# Design review: a minibinder against a MarR-type protein

A tryptophan at the end of a helix is the most distinctive residue of this site on the target, an HTH MarR-type domain-containing protein. Near it lie a short loop, a stretch of strand and a helix rich in glutamates.

Target sequence: MPGRRRSITETEQAVQERLGGFELQREQMAAVANIHRAAAAVRQHLENSVLRPHDLTWTGFVVLWVLWIWGEAETWSVAEEAGISKGTLTGIARTLESRHLVARAPHPDDGRRVLLSLTPEGEELMERLFPAFNAEEAFVATPLSAEDCLRLANGLRAIVAQLEEHGEERRRQLLDGRDLAPRRSGRRSRQ

Starting minibinder, 92 residues: MSAARFLRRLVEGLSYAVYRGAIPDNKEAARRALRILRRWYDPRTEEVLEELRRIMREAEEVMRANPPDSEEGRVAAARYFIAKLIYDELTS

Predicted complex (target, then binder):
Amino acid sequence: MPGRRRSITETEQAVQERLGGFELQREQMAAVANIHRAAAAVRQHLENSVLRPHDLTWTGFVVLWVLWIWGEAETWSVAEEAGISKGTLTGIARTLESRHLVARAPHPDDGRRVLLSLTPEGEELMERLFPAFNAEEAFVATPLSAEDCLRLANGLRAIVAQLEEHGEERRRQLLDGRDLAPRRSGRRSRQ
Amino acid sequence: MSAARFLRRLVEGLSYAVYRGAIPDNKEAARRALRILRRWYDPRTEEVLEELRRIMREAEEVMRANPPDSEEGRVAAARYFIAKLIYDELTS
């Protein structure tokens, strides 16, 4: 089959064969490297399957989901929950608003702040979409038992907590006093 | 979607937000719910009032079935009082 991607196992084996002379933190390397690969594969599958019929990107769905859970939220809060920049959120919100799925309103106490909420059409869409999305999450996780899913979720939460609590200090230590402002991206936030 | 279904979704989301501390209290949540509802529907209808009464009854059942300091109990209490505040505003 032409164009077939190498499996994760094949890539890890190649790393061991080519980098075997290095003192490697092998379990940590495997875990960290596979976060990125798994996230990309999951996002691509869900976007191209359950989200495609609704013309939603992954990030568009995440914005709807945040509003669906919380009811109403400020733009900065939605962006933070979605792990995207405010600029990226502004574009997504405009698109969702033009589709009558999301509504914008000025904050009553400060008109420069913007509140987002779902329209009735957006609520109706999420009522249909979320069960289908969750069913595909179960498909994606089919190889894992419920216990394995919990263990994985807890490990990922612990990694995020480590970075949130200690990441900036560690970044500054590694830069050794150099003044390089952190970059933020659409993959997380700011850019 | 109907006004009743939309209102129920608003109360569910905002009551969770109160429980999590994202909104300071039930009064603010009720104010937000009513403001959002009014944008899309006439809130002064029997459909809306009946749904608020249903939300209150269902929340009371959940409160009876759960410890008052549990998540289920606290979220249900928020749903109850948010619905009551909206109901009182609409019938005052």

The binder's first helix runs from the target's E123 and E127 to that tryptophan, W70, while its second helix reaches from the target's E72 to P120. All structures and binding effects here are computed rather than measured, and may be mistaken. Each trial mutates the parent sequence, meaning the best binder so far.

## The contact faces of the first two helices

Trial 1 makes A17→K, at a first-helix alanine resting against the target's W70. Provided this mutation is present, the binder's hold is predicted to loosen greatly. No reliable complex emerges, perhaps because a long, charged lysine cannot fit where a methyl group meets the ring.

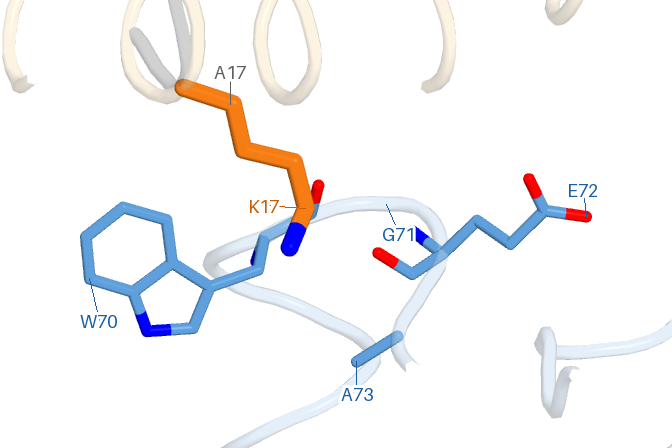
A17→K overlaid on the parent pose near target W70, G71 and E72, with the old side chain gray, the new one orange and target residues blue. Here and below, any dashes link polar atoms that lie close in one sampled model; only those that persist from model to model count as bonds in the text.

Trial 2 makes R5→L/R9→E. The binder's R5 forms a salt bridge with target E127, while R9 pairs with target E123, lies against W68 and hydrogen-bonds to its backbone. The pair likely disfavors complex formation strongly. The variant has no dependable placement. Removing positive charges and adding a carboxylate beside an acidic helix plausibly turns attraction into repulsion.

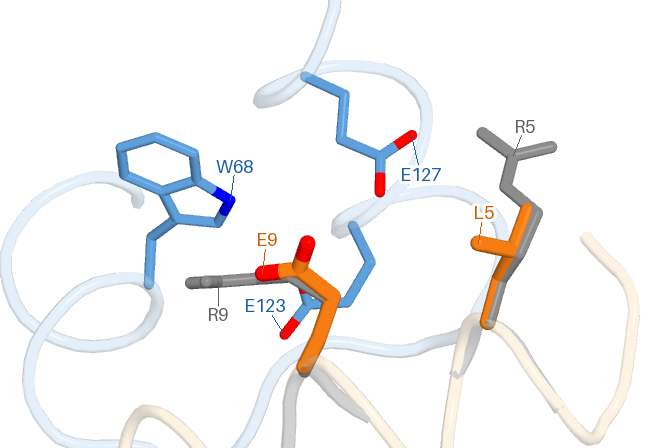
R5→L/R9→E overlaid on the parent pose, with target W68, E123 and E127.

Trial 3 makes G13→A/R35→Q. The binder's G13 grazes target I69, W70 and G71, and R35, on the second helix, forms a salt bridge with target E72. With both in place, predicted binding is far weaker than for the parent sequence. The bound arrangement is uncertain, and either crowding by the new methyl group or loss of the charge pair could be responsible.

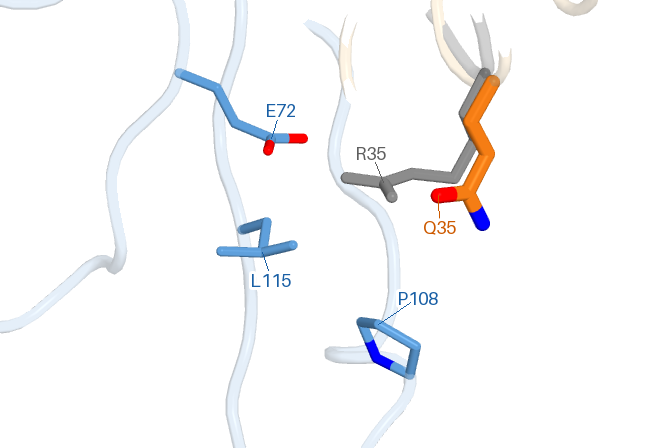
R35→Q overlaid on the parent pose, with target E72, P108 and L115.

Trial 4 makes R39→H/W40→M on the second helix. R39 hydrogen-bonds to the backbone of target R104, and W40 covers target A103, T119 and P120. Computed binding strength seems much lower than for the parent sequence. No clear binding mode remains. Histidine may fall short of the backbone, and methionine lacks the broad ring face, but their effects cannot be separated.

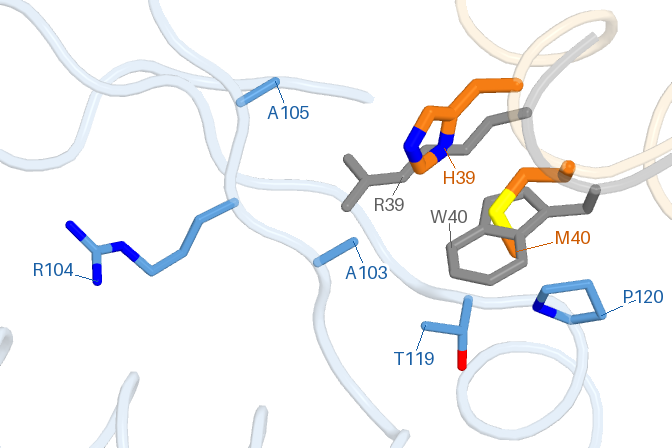
R39→H/W40→M overlaid on the parent pose, with target A103, R104, T119 and P120.

Trial 5 makes R20→K, where a first-helix arginine lies against target W70. The prediction, in summary, is an improvement, and K20 joins the parent sequence. Lysine meets the same tryptophan. Its methylene chain and positive tip suit an aromatic ring, but arginine offers similar chemistry, so the contacts do not explain the gain.

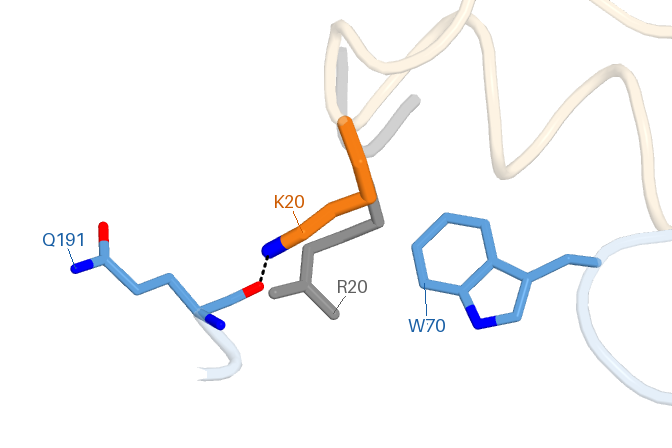
R20→K, with target W70 and Q191.

Trial 6 makes F6→L/R32→K. The binder's F6 sits against target T119, P120 and E123, and R32 forms a salt bridge with target E72. In binding the target, this variant is expected to be far inferior to the parent sequence. Its contacts cannot be assigned reliably. Both mutations look conservative, yet leucine gives up a flat ring and lysine changes the reach and geometry of the charge; either might matter.

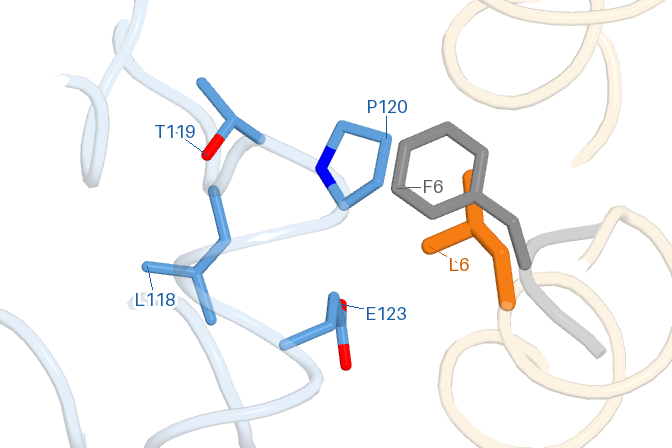
F6→L, with target L118, T119, P120 and E123.

Trial 7 makes R9→I/A22→M. The binder's R9 links target W68 and E123, while A22, in a loop, only brushes target W70 in this parent sequence. Provided both are present, the modelled hold loosens sharply. No convincing complex results. Isoleucine can supply neither the salt bridge nor the side-chain hydrogen bond, and methionine may also crowd the tryptophan.

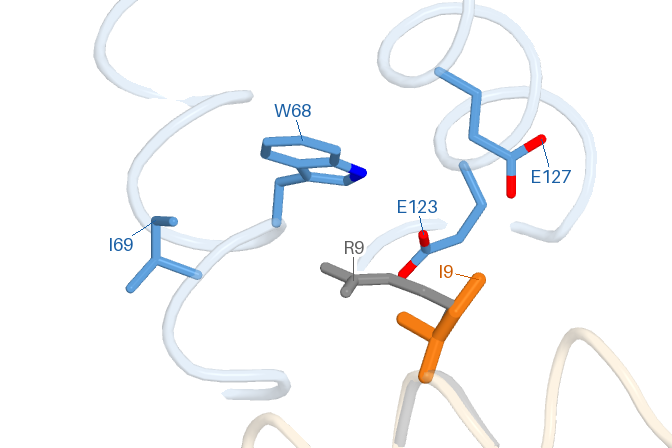
R9→I overlaid on the parent pose, with target W68, I69, E123 and E127.

Trial 8 makes R9→A/I36→Y, changing the same arginine and a second-helix isoleucine that touches target E72. The combination is predicted to disfavor complex formation heavily. A9 still touches target E123 but loses the salt bridge and all contact with W68. Y36 hydrogen-bonds to target E72 and reaches S117. Elsewhere, the binder's R32 settles against E72, and its A22 gains contact with W70 as A17 loses it. The new contacts apparently cannot replace the arginine's, although the tyrosine could carry a cost of its own.

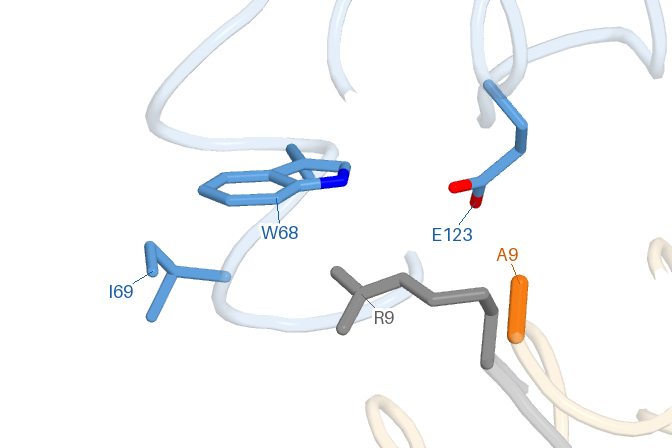
R9→A, with target W68, I69 and E123.

## The proline patch and the tryptophan turn

Trial 9 makes A29→G/W40→Y on the second helix. A29 has no lasting target contact, while W40 here touches target H100, A103, T119 and P120. With both in place, predicted binding is stronger than for the parent sequence, and both are carried forward alongside K20. Y40 keeps to target T119 and P120, G29 stays out of contact, and the binder's A22 now rests on target W70. A smaller ring may fit the proline patch more comfortably, but neither mutation can be credited alone.

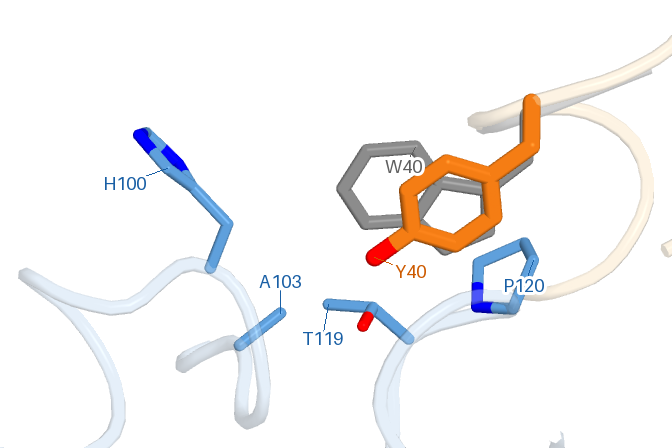
W40→Y, with target H100, A103, T119 and P120.

Trial 10 makes G13→Q/P24→K. The binder's G13 skims the target turn from I69 to G71, and its loop residue P24 has no regular partner. Modelled binding strength seems far lower than for the parent sequence. The variant finds no well-defined position. Glutamine may collide with the turn, while losing proline may slacken the binder's loop.

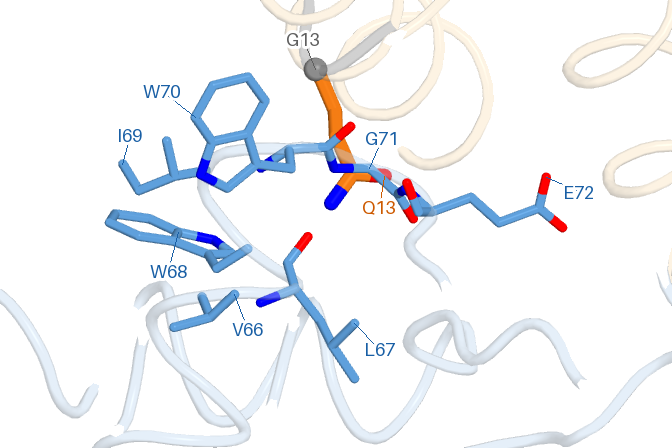
G13→Q overlaid on the parent pose, with target residues V66 through E72.

Trial 11 makes G13→Q/I36→V, pairing the same glutamine with a shorter side chain where I36 meets target E72. The resulting binder is presumably much inferior to the parent sequence in predicted binding. Again there is no trustworthy complex. The shared glutamine is the natural suspect, though valine may also give up useful contact.

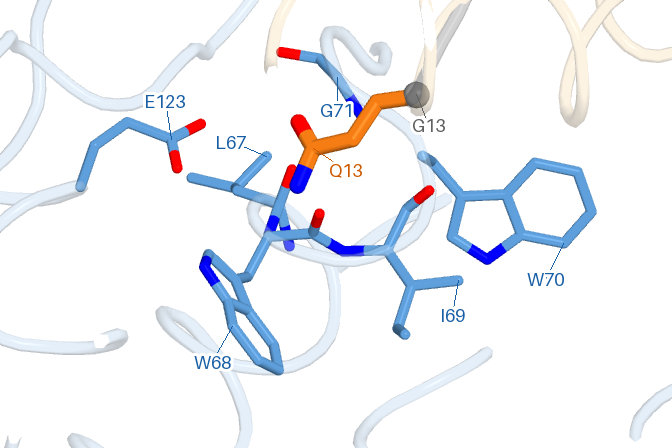
G13→Q overlaid on the parent pose, with target L67 through G71 and E123.

## The acidic helix, the turn and the binder's periphery

Trial 12 makes T45→S, at a binder loop position without persistent target contact. With serine present, the hold on the target is expected to stay about the same, and the parent sequence keeps T45. Serine is equally uninvolved, so the lost methyl group probably matters little.

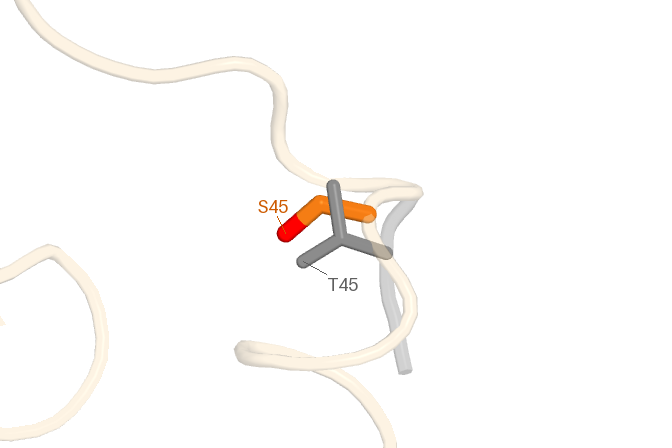
T45→S, with no target residue close enough to be drawn.

Trial 13 makes R9→N/Y40→F. The binder's R9 engages target W68 and E123, and Y40 lies over target T119 and P120. The pair likely disfavors complex formation by a wide margin, and no bound geometry is predicted with confidence. Asparagine is neutral and probably too short to span the arginine's partners. The effect of removing the tyrosine hydroxyl alone remains unknown.

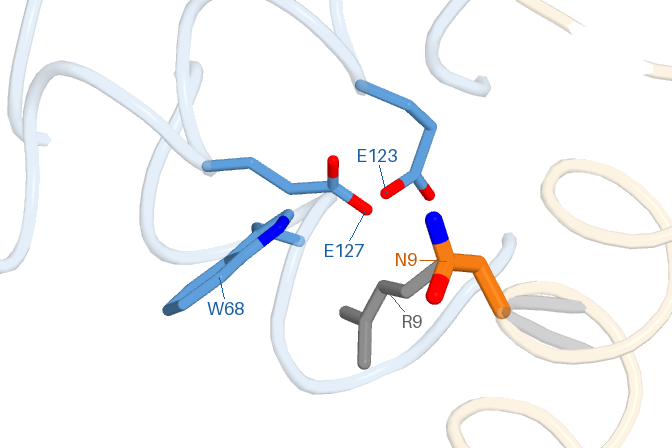
R9→N overlaid on the parent pose, with target W68, E123 and E127.

Trial 14 makes M1→F/G13→H. The binder's M1 lies along target P120, E123 and E124, and G13 faces the turn around target W70. With these mutations in place, computed binding is much weaker than for the parent sequence. The interface is unresolved. Histidine plausibly overfills the space at the turn, though a rigid ring at the terminus could contribute.

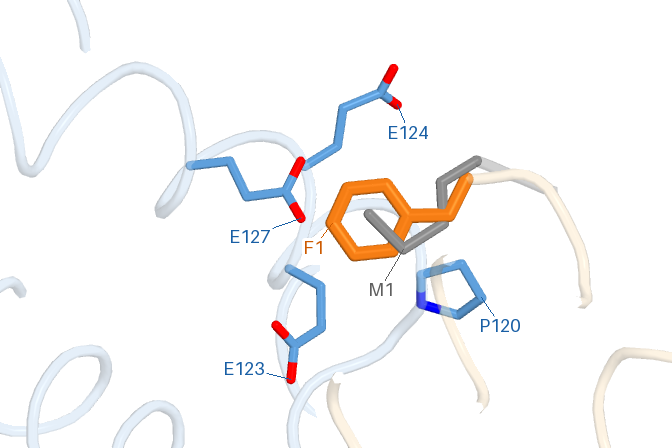
M1→F overlaid on the parent pose, with target P120, E123, E124 and E127.

Trial 15 makes L90→V in the binder's fourth helix, where leucine has no sustained target contact. Predicted binding strength seems level with the parent sequence, which stays unchanged. Valine also remains off the interface, and the fold appears to tolerate it.

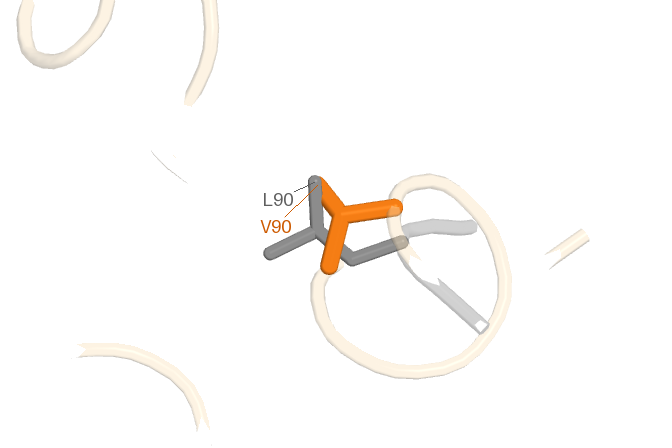
L90→V, with no target residue within drawing distance.

Trial 16 makes E12→G, at a first-helix glutamate with no steady partner on the target. In summary, the change is predicted to be neutral, and it is not kept. Glycine gains no contact, which suggests that this side chain is dispensable even on a helix that carries much of the interface.

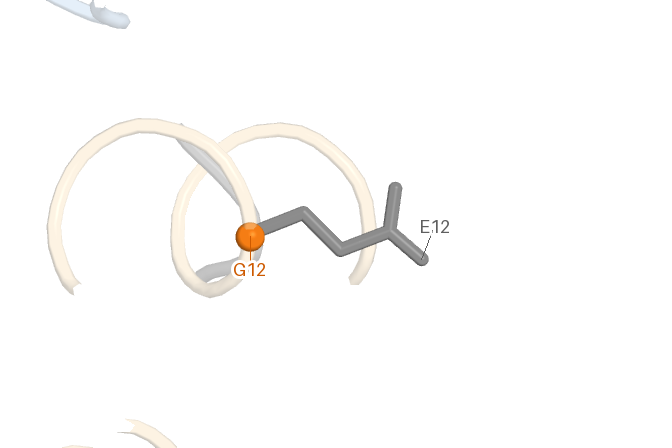
E12→G, with no target residue near enough to show.

Trial 17 makes Y41→K, in the loop after the second helix, where tyrosine leans on target P120. In terms of predicted binding, the mutation makes the binder far inferior to the parent sequence. No credible docking remains. Aromatic rings stack well against proline, and a flexible, charged lysine is probably a poor substitute.

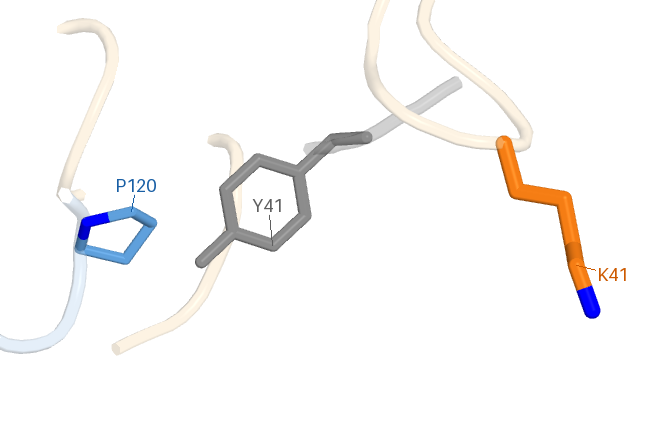
Y41→K overlaid on the parent pose, with target P120.

Trial 18 makes G13→E alone, at the glycine lightly touching target I69, W70 and G71. Provided glutamate is present, the binder's hold is expected to loosen drastically. The complex is again poorly defined. Charge repulsion may contribute, but crowding better fits the whole series, since variants with alanine, glutamine and histidine also fare badly, albeit alongside other mutations.

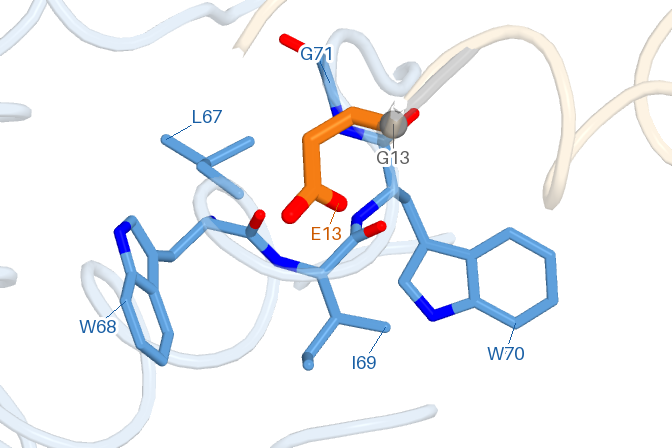
G13→E overlaid on the parent pose, with target L67 through G71.

## The whole interface

The best design is the one from trial 9, carrying R20→K/A29→G/W40→Y. It is predicted to bind far better than the starting design, and its interface is modelled with confidence.

Final sequence: MSAARFLRRLVEGLSYAVYKGAIPDNKEGARRALRILRRYYDPRTEEVLEELRRIMREAEEVMRANPPDSEEGRVAAARYFIAKLIYDELTS

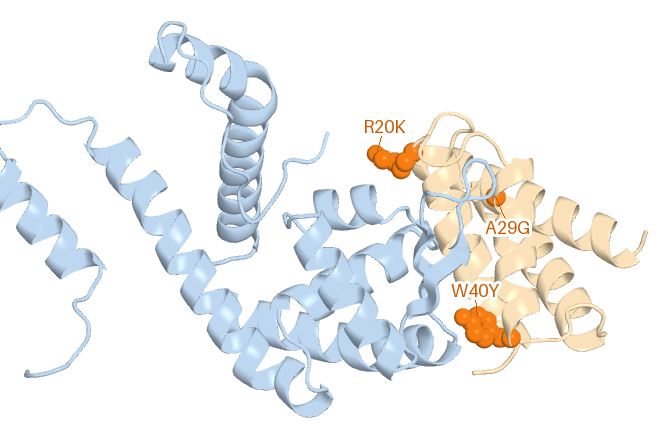
The final complex, with the target pale blue, the binder pale orange and the side chains that differ from the start as orange spheres.

The predictions favor a binder that answers the target's glutamates with arginines: R5 for E127, R9 for E123, and R32 and R35 for E72. The case is strongest for R9, which also reaches the backbone of target W68. Every variant replacing it does much worse, although each carries a second mutation.

Around the target's P120, the favored design has aromatic rings at binder positions 6, 40 and 41, with M1 alongside. Tyrosine serves at 40, and the ring at 41 has the most direct support. The binder's I36 stays against target E72, whereas the starting hydrogen bond from its R39 is absent from the final interface.

Around the target's W70, the predictions favor a close fit built from the binder's Y16, a lysine at 20, small alanines at 17 and 22, and glycine at 13. Binder positions 12, 45 and 90 tolerate the mutations tried without benefiting from them. The changes to avoid are adding a side chain at 13, putting a long charged residue at 17 or 41, and removing the arginines that face the acidic surface.